User: The target is Connector enhancer of kinase suppressor of ras 3-like, from Camelidae, and the binder is an antibody Fv.

Target sequence: MAQSFRLFQGDPTVTSSPTEVRAWIEELDYSFLVYGEKFERAEINGEKLHDITRQKLNELGIIRTDHQDIILKAVANIYKKNKVEQQAMQREDQCVRISK

Starting design: VH: QVQLPESGPRLVKPSETLSLTCSVSGESISNSNNYWTWIRQHPGKGLEWIGNINHSGTTNYSPSLKTRLTISIDTSKNQFYLRLNSATAADTAVYYCARNLYYRSRNTTLPLGIDVWGQGTTVTVSS VL: DIVMTQSPLSLPVTPGEPASISCRSSQSLLKFDVLNMLDWYLQKPGQSPQLLIYLGEVRGSGVPDRFSGSGSGTYFTLKISRVEAEDVGVYYCMQLLQTPYTFGQGTKVEIK

Structure prediction before any mutation:
């Protein structure tokens, strides 16, 4: 499609495409509509997004520190949710082994 | 892919009503992220925005045409329409229908560009 | 109505060289103090217009990297870093800040 408005989707995962990452960035805030193309052209997929740094954001041309803070916090929230889910799964595995 | 063919009479007599149909294919006209748009181009001239309509029937009209202009939508036929009363020679133009994408969030809507255009249809207003 | 004024109105170009088109609005096109509500379109000979740039600087889908948009407020520039033969046509800027949305008068780009 010439211009594809993204369908709703959850947080990016490590397998998210650059297009899916672009959609997520643009949904964070309307002022980020000008940043989506920068992420997609740099081929920032879910794996690269999870490791994104302030330095990388500067290299992409996202130089406003308040915008960088919003993006970095949003990425950190994704990672935080994944860690909680991992810990819950590990506890369930331990309970199964103990009961045997 | 989305396509927007225009159709309607190519010759309109002065004082009569200019009526055009845009048939939307490849997408539902009820998509809330779009405004369905009419734009015209006079012979040898630039582009003029006429007006638009969204899925719920909300319209915006060019003030210079507003008193003669009706834009309407029929979601069951996946079509939207242009009606311009009391045509004059000044209404002779190529007429385009087009899709204007919009960003939507809970508290903000913004136009994102007119990314799909019909092929255009020439309407001549002449006796 | 917001008046959009393009310069130049005619732009002869040599393939491989850069080209630049400017667009000035009669009032600021900033929305929410951050978004420039300005598009660029190309109408190739015998064709419908096609979107090049929206929000002043974002390329439309499939638009080559040689096209870039810049500027803010009342003054905007479209640049073609290396003109190709298929870039000939009429370029229009358009404001989408408020209805009626209005176009510039067009810039005709042609091979000299």
């Amino acid at each position: 499609m010439a211009q594809s408005f993204r369908l709703f989707q959850g947080d990016p995962t490590v397998t998210s495409s650059p297009t899916e990452v672009r959609a997520w960035i643009e949904e964070l805030d309307y002022s980020f509509l000008v940043y989506g193309e920068k992420f997609e052209r740099a081929e920032i997929n879910g794996e690269k997004l999870h490791d994104i740094t302030r330095q990388k954001l500067n290299e992409l041309g996202i130089i406003r520190t308040d915008h960088q803070d919003i993006i970095l916090k949003a990425v950190a929230n994704i990672y935080k949710k994944n860690k909680v889910e991992q810990q819950a799964m590990q506890r369930e595995d331990q309970c199964v082994r103990i009961s045997k | 892919q989305v396509q927007l063919p225009e159709s309607g009479p190519r010759l309109v007599k002065p004082s009569e009503t200019l009526s055009l149909t845009c048939s939307v294919s490849g997408e539902s006209i009820s998509n809330s992220n779009n405004y369905w748009t009419w734009i015209r181009q006079h012979p040898g001239k630039g582009l003029e925005w006429i007006g638009n309509i969204n899925h719920s029937g909300t319209t915006n009209y060019s003030p210079s045409l507003k008193t003669r202009l009706t834009i309407s939508i029929d979601t069951s036929k996946n079509q939207f329409y242009l009606r311009l009363n009391s045509a004059t020679a000044a209404d002779t133009a190529v007429y385009y229908c087009a899709r204007n994408l919009y960003y939507r969030s809970r508290n903000t809507t913004l136009p994102l560009g007119i990314d799909v255009w019909g092929q255009g249809t020439t309407v001549t207003v002449s006796s | 109505d917001i008046v959009m004024t393009q310069s130049p109105l005619s732009l002869p170009v040599t393939p491989g060289e850069p080209a630049s088109i400017s667009c000035r609005s009669s009032q600021s096109l900033l929305k929410f103090d951050v978004l420039n509500m300005l598009d660029w379109y190309l109408q190739k000979p015998g064709q419908s217009p096609q979107l090049l740039i929206y929000l002043g600087e974002v390329r439309g889908s499939g638009v080559p990297d040689r096209f870039s948009g810049s500027g803010s407020g009342t003054y905007f520039t479209l640049k073609i870093s290396r003109v190709e033969a298929e870039d000939v046509g009429v370029y229009y800027c358009m404001q989408l800040l408020q209805t009626p949305y209005t176009f510039g008068q067009g810039t005709k780009v042609e091979i000299k």

Where does the antibody sit?

Model: On a mostly helical surface, where Y30, L33 and V34 form a hydrophobic patch bordered by the charged R22, E26, E37 and R41. All structures and binding effects here are computed predictions, not measurements. H: and L: mark the antibody's heavy and light chains, target residues have no prefix, and numbering is sequential along each chain. Each variant is compared with the baseline, the best design so far.

User: What do H:R99N and H:L112P do in CDR-H3?

Model: They are predicted to destabilize the complex and are dropped. H:R99 has no steady target contact, and H:L112 only grazes L33. The variant has no reliable pose to inspect. Proline may distort the loop, or the arginine may help shape it.

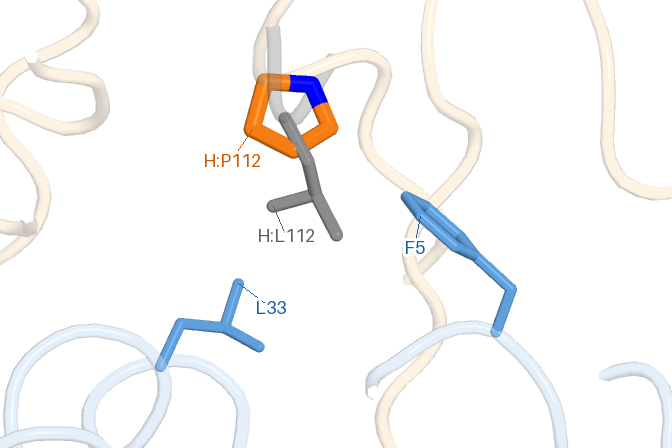
H:L112P beside F5 and L33, with the old side chain gray, the new one orange and target residues blue. Here and below, any dashes link polar atoms that lie close in one sampled model; the text counts only contacts that most of the models share.

User: What about H:L101Y in CDR-H3 with L:L35Y in CDR-L1?

Model: The prediction is a less stable complex, so the baseline stays. L:L35 rests against Y30, while H:L101 makes no consistent contact. The variant cannot be placed confidently. Either tyrosine may be too bulky or polar for a leucine's place.

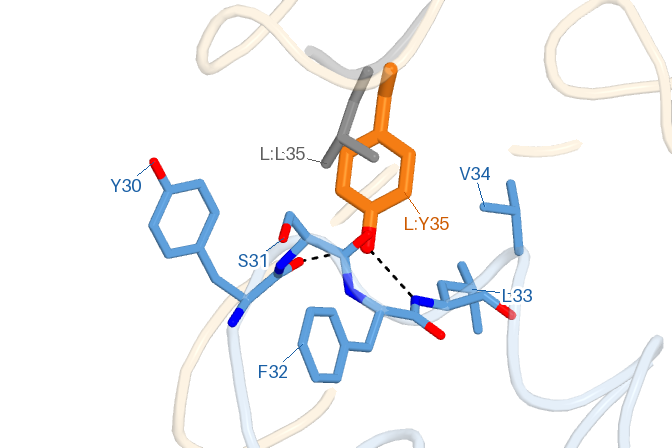
L:L35Y with target residues Y30, S31, F32, L33 and V34.

User: And H:Y103W in CDR-H3 with L:R59H in CDR-L2?

Model: This pair is predicted to stabilize the complex, and both enter the baseline. H:W103 keeps the tyrosine's hydrogen bond to the E26 backbone and its packing against Y30 and L33, and the larger ring also reaches D29. L:H59 retains the backbone hydrogen bond and packing with E37, replacing the salt bridge with another hydrogen bond. It also removes arginine's positive charge from beside R41. Broader packing and less repulsion could both contribute.

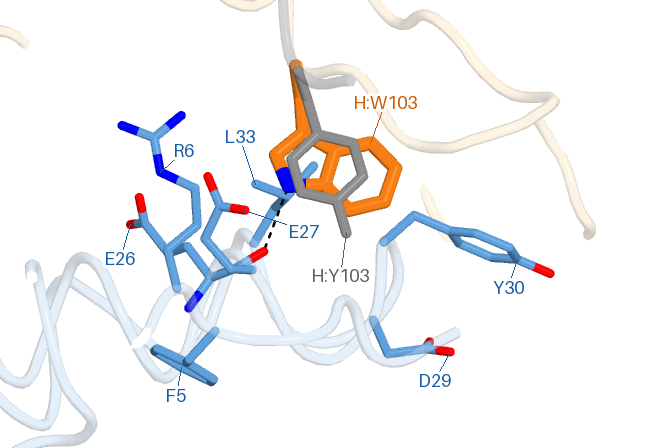
H:Y103W with E26, D29, Y30, L33 and nearby target residues.

User: How do L:V34F in CDR-L1 and L:V58Y in CDR-L2 fare?

Model: They are predicted to destabilize the complex greatly, and neither is kept. In the baseline, L:V34 lies against Y30 and S31, and L:V58 against the target's V34 and E37. No dependable pose emerges with the aromatic rings, suggesting that at least one position lacks room for them.

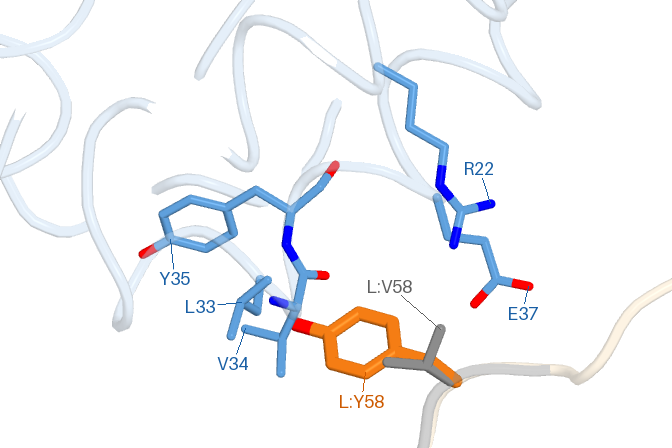
L:V58Y laid onto the baseline pose, near the target's R22, L33, V34, Y35 and E37.

User: What does the framework change L:Y54W do?

Model: Predicted stability is about the same, so tyrosine stays. Its hydrogen bond to R22 gives way to glancing contacts between tryptophan and both R22 and L33. That bond may be dispensable, or the larger ring may compensate for it.

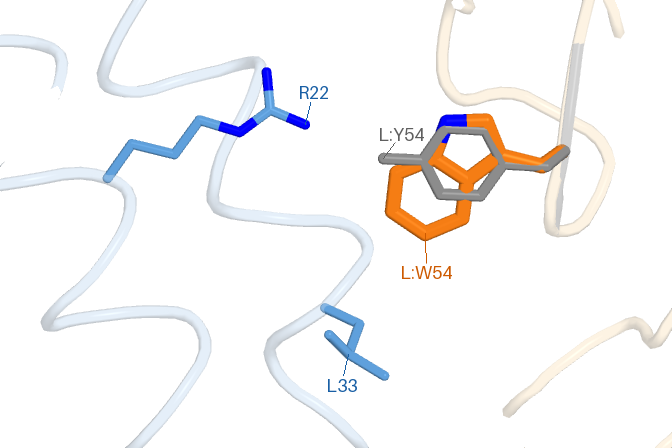
L:Y54W near R22 and L33, with the old binder laid onto the new pose.

User: What about H:R104N in CDR-H3 with L:F32W in CDR-L1?

Model: They leave predicted stability essentially unchanged and are not adopted. Neither residue at H:104 holds a target contact. Although the pose shifts, L:W32 packs against Y30 as phenylalanine does, so the extra ring area finds no new partner.

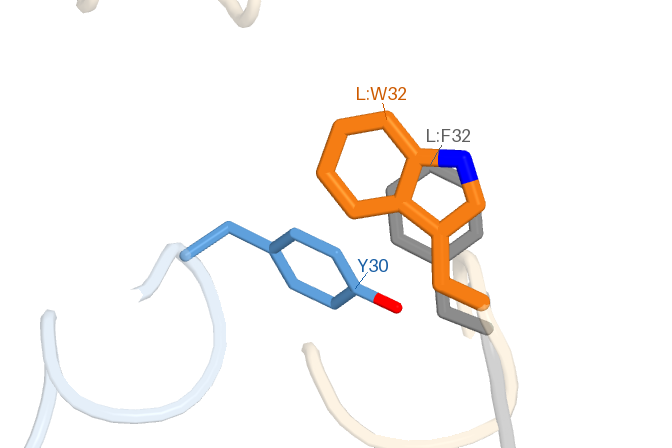
L:F32W beside Y30.

User: And L:V34L with L:L35F, neighbors in CDR-L1?

Model: Strong destabilization is predicted, so the baseline stands. Both original residues touch Y30, and L:V34 also meets S31. The replacements remain hydrophobic, yet the variant has no trustworthy pose. Size and shape probably matter along this stretch.

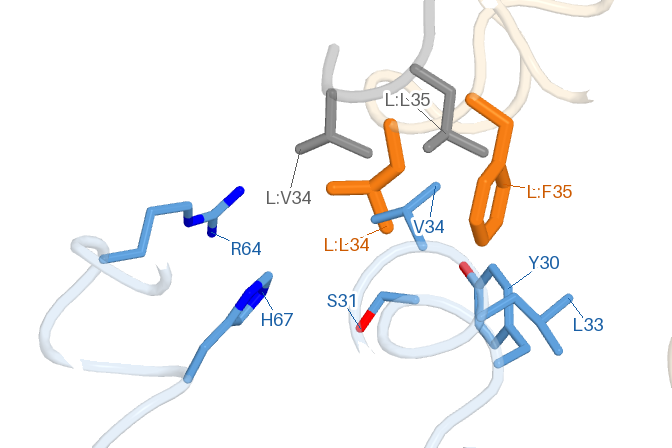
L:V34L and L:L35F with the target's Y30, S31, L33, V34, R64 and H67.

User: What happens with L:V58A and L:H59R?

Model: The complex is predicted to be much less stable, and both are discarded. The baseline uses these positions to cover the target's V34 and hydrogen-bond to E37, while the variant's placement is uncertain. Alanine may leave a gap, and arginine may restore repulsion with R41. Since the starting design accommodates L:R59, alanine is the likelier cause, though it is not tested alone.

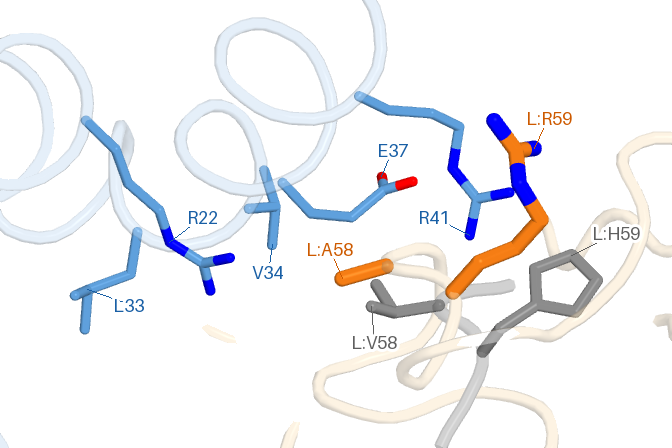
L:V58A and L:H59R with the target's R22, L33, V34, E37 and R41.

User: What does H:W103L do?

Model: This change alone is predicted to destabilize the complex severely, so tryptophan remains. It spans D29, Y30 and L33 and hydrogen-bonds to the E26 backbone, whereas leucine yields no reliable pose. A leucine side chain offers neither a broad flat face nor a hydrogen-bond donor, which plausibly explains the loss.

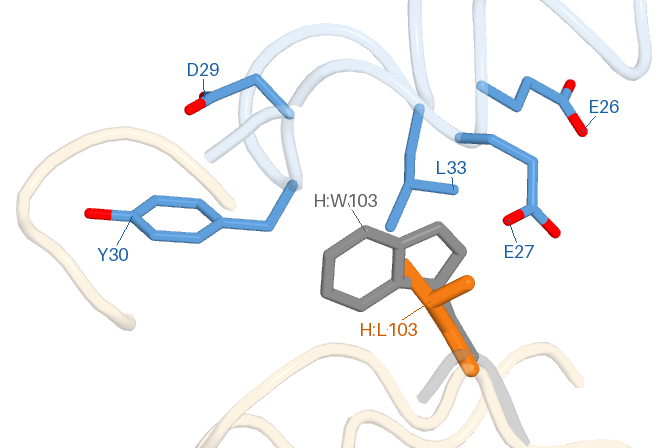
H:W103L laid onto the baseline pose, with E26, E27, D29, Y30 and L33.

User: How about H:S32E in CDR-H1 with L:H59P?

Model: A large loss of stability is predicted, and neither carries forward. H:S32 has no regular target partner, but L:H59 bonds to E37 through both backbone and side chain. Proline lacks an amide hydrogen and a polar side chain, making it the natural suspect. Without a credible pose or a separate test, the added glutamate cannot be excluded.

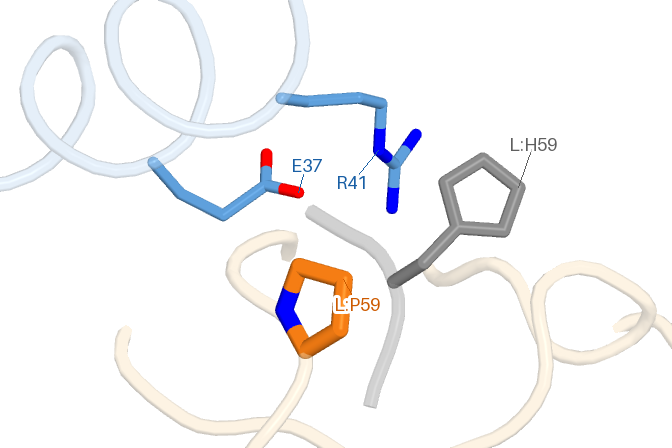
L:H59P beside E37 and R41.

User: And L:F32D?

Model: It is predicted to stabilize the complex and joins the baseline. Aspartate preserves phenylalanine's contact with Y30 and adds a hydrogen bond to it, while H:T108 regains the packing against Y30 seen in the starting design. A carboxylate is a good acceptor for a tyrosine hydroxyl, so a polar partner seems more useful here than another ring.

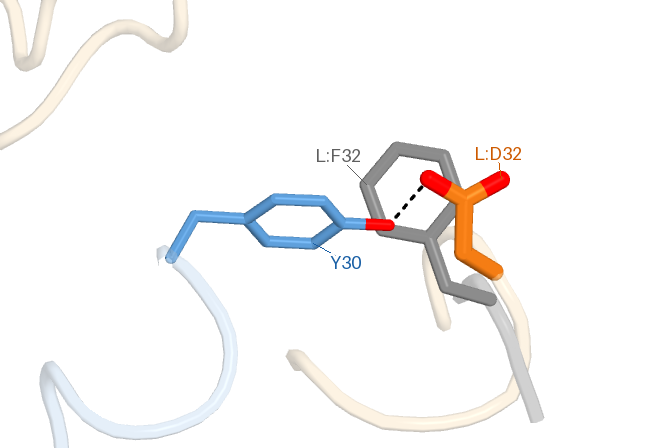
L:F32D beside Y30.

User: What about H:Y102S in CDR-H3 with L:V58F?

Model: Together they are predicted to destabilize the complex sharply and are dropped. H:Y102 only brushes R6, while L:V58 sits against the target's V34 and E37. The variant's pose is unresolved. Tyrosine, alanine and phenylalanine at L:58 all appear in much poorer variants, suggesting a close fit for valine, though each comes with a second change.

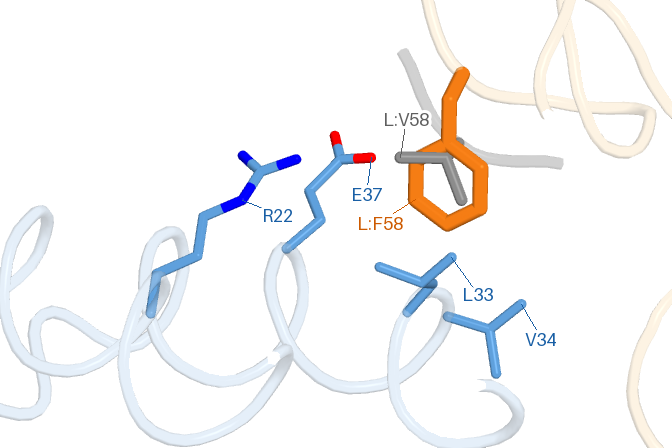
L:V58F with the target's R22, L33, V34 and E37.

User: How does L:D32Q fare with L:L55M in CDR-L2?

Model: The pair is predicted to destabilize the complex greatly, so the baseline holds. L:Q32 still packs against and hydrogen-bonds to Y30, and L:M55 meets the target's L33 and V34 as leucine does. However, the pose shifts and H:T108 loses Y30. The lost charge or methionine's flexibility may matter, but the contacts do not fully explain so large an effect.

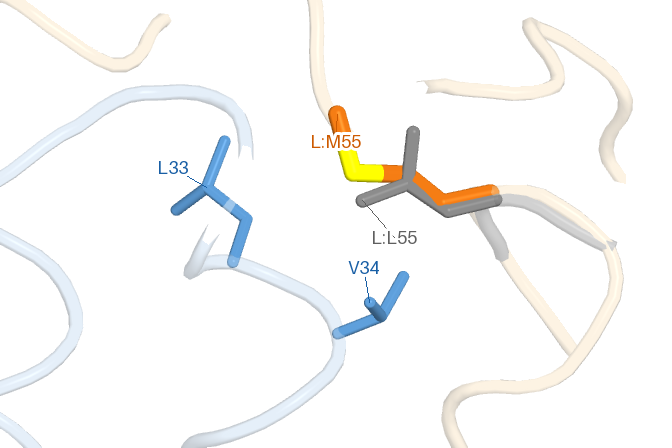
L:L55M beside the target's L33 and V34.

User: What about H:T108V in CDR-H3 with L:K31F in CDR-L1?

Model: These are predicted to stabilize the complex, and the variant becomes the baseline. Valine replaces threonine's hydroxyl with a methyl and stays against Y30. L:F31 also reaches Y30, where lysine has no lasting contact. The pose shifts, and L:S61 gains a hydrogen bond to the M1 backbone and packing against A2. A more hydrophobic enclosure for Y30 may help, but the credit cannot be assigned to either change.

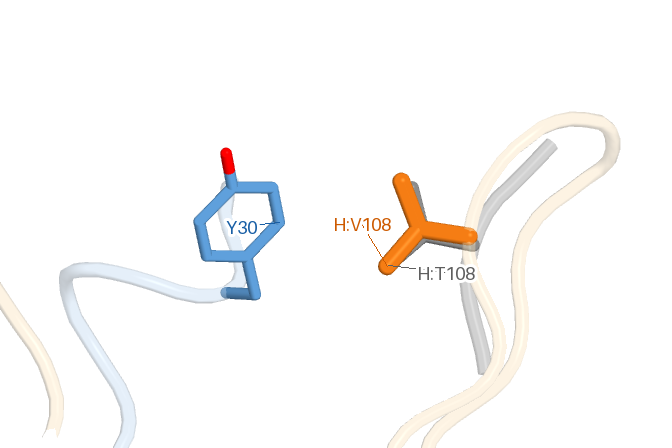
H:T108V beside Y30.

User: And L:E57Q in CDR-L2?

Model: The predicted effect on stability is about neutral, and glutamate stays. Both side chains lie against the target's V34, suggesting that their shared shape matters more than charge.

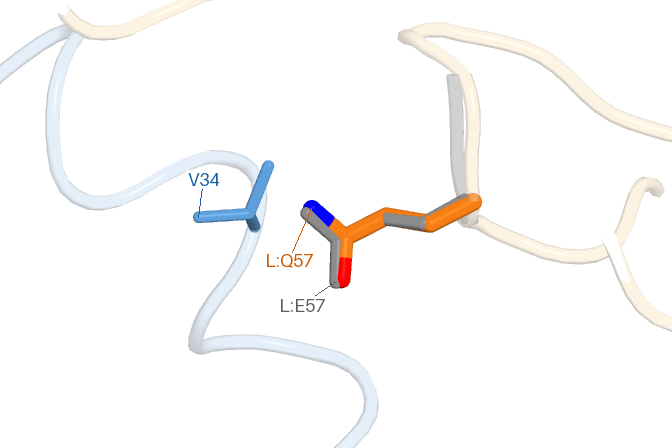
L:E57Q beside the target's V34.

User: What happens with L:F31E and the CDR-L2 change L:S61D?

Model: They are predicted to destabilize the complex and are not kept. L:E31 loses the ring's contact with Y30, while L:D61 loses the bond to M1 and only skims A2. Elsewhere, H:W103 loses its E26 bond and D29 contact, and H:L112 leaves L33. L:L35 gains contact with S31, apparently too little to compensate. Either new carboxylate may disturb how the antibody sits.

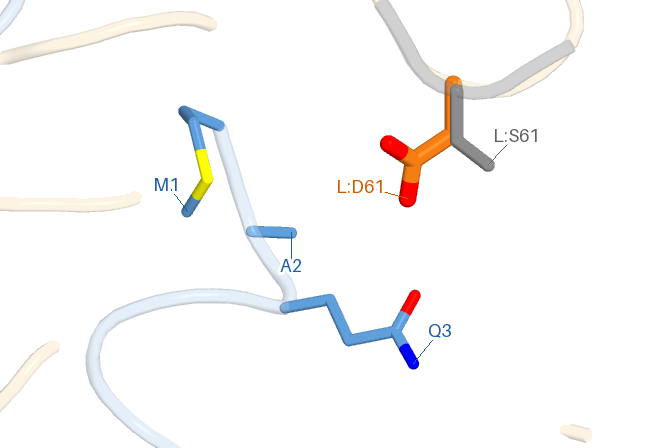
L:S61D with M1, A2 and Q3.

User: Which design is best overall?

Model: The one carrying H:Y103W, H:T108V, L:K31F, L:F32D and L:R59H. It is predicted to form a far more stable complex than the starting design, with a confidently modelled interface.

Final design: VH: QVQLPESGPRLVKPSETLSLTCSVSGESISNSNNYWTWIRQHPGKGLEWIGNINHSGTTNYSPSLKTRLTISIDTSKNQFYLRLNSATAADTAVYYCARNLYWRSRNVTLPLGIDVWGQGTTVTVSS VL: DIVMTQSPLSLPVTPGEPASISCRSSQSLLFDDVLNMLDWYLQKPGQSPQLLIYLGEVHGSGVPDRFSGSGSGTYFTLKISRVEAEDVGVYYCMQLLQTPYTFGQGTKVEIK

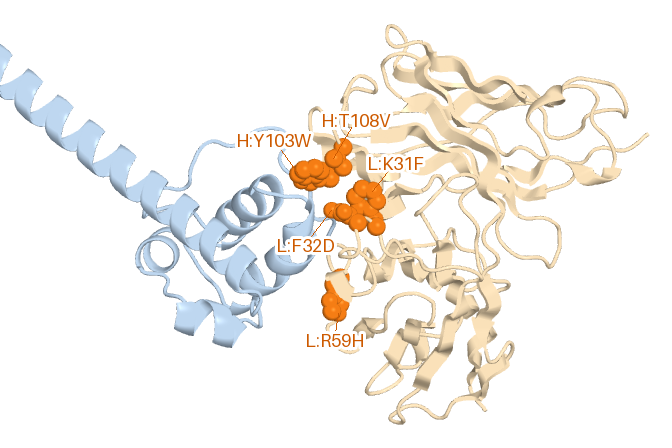
The whole final complex, with the target pale blue, the binder pale orange and side chains that differ from the start as orange spheres.

User: What does this target want from a binder?

Model: The predictions favor surrounding Y30 with hydrophobic side chains, here L:F31, L:V34, L:L35, H:V108 and H:L110, plus a short hydrogen-bond acceptor, L:D32. They also favor a broad aromatic donor at H:103, where tryptophan spans Y30 and L33 and bonds to the E26 backbone. Single changes support H:W103 and L:D32 most directly.

Nearby, the modelled interface uses aliphatic L:L55 and L:V58 against the target's V34, and H:L101 and H:L112 against F5. At the polar rim, L:H59 bonds to E37, the small L:S61 bonds to M1, and L:D65 forms a salt bridge with R41. L:54 and L:57 each tolerate a conservative replacement.

The predictions disfavor leucine at H:103. With less certainty, because the changes come in pairs, they also argue against enlarging L:V34 or L:L35, resizing L:V58, putting proline at L:59 or H:112, combining L:D32Q with L:L55M, and adding negative charge at L:31 and L:61.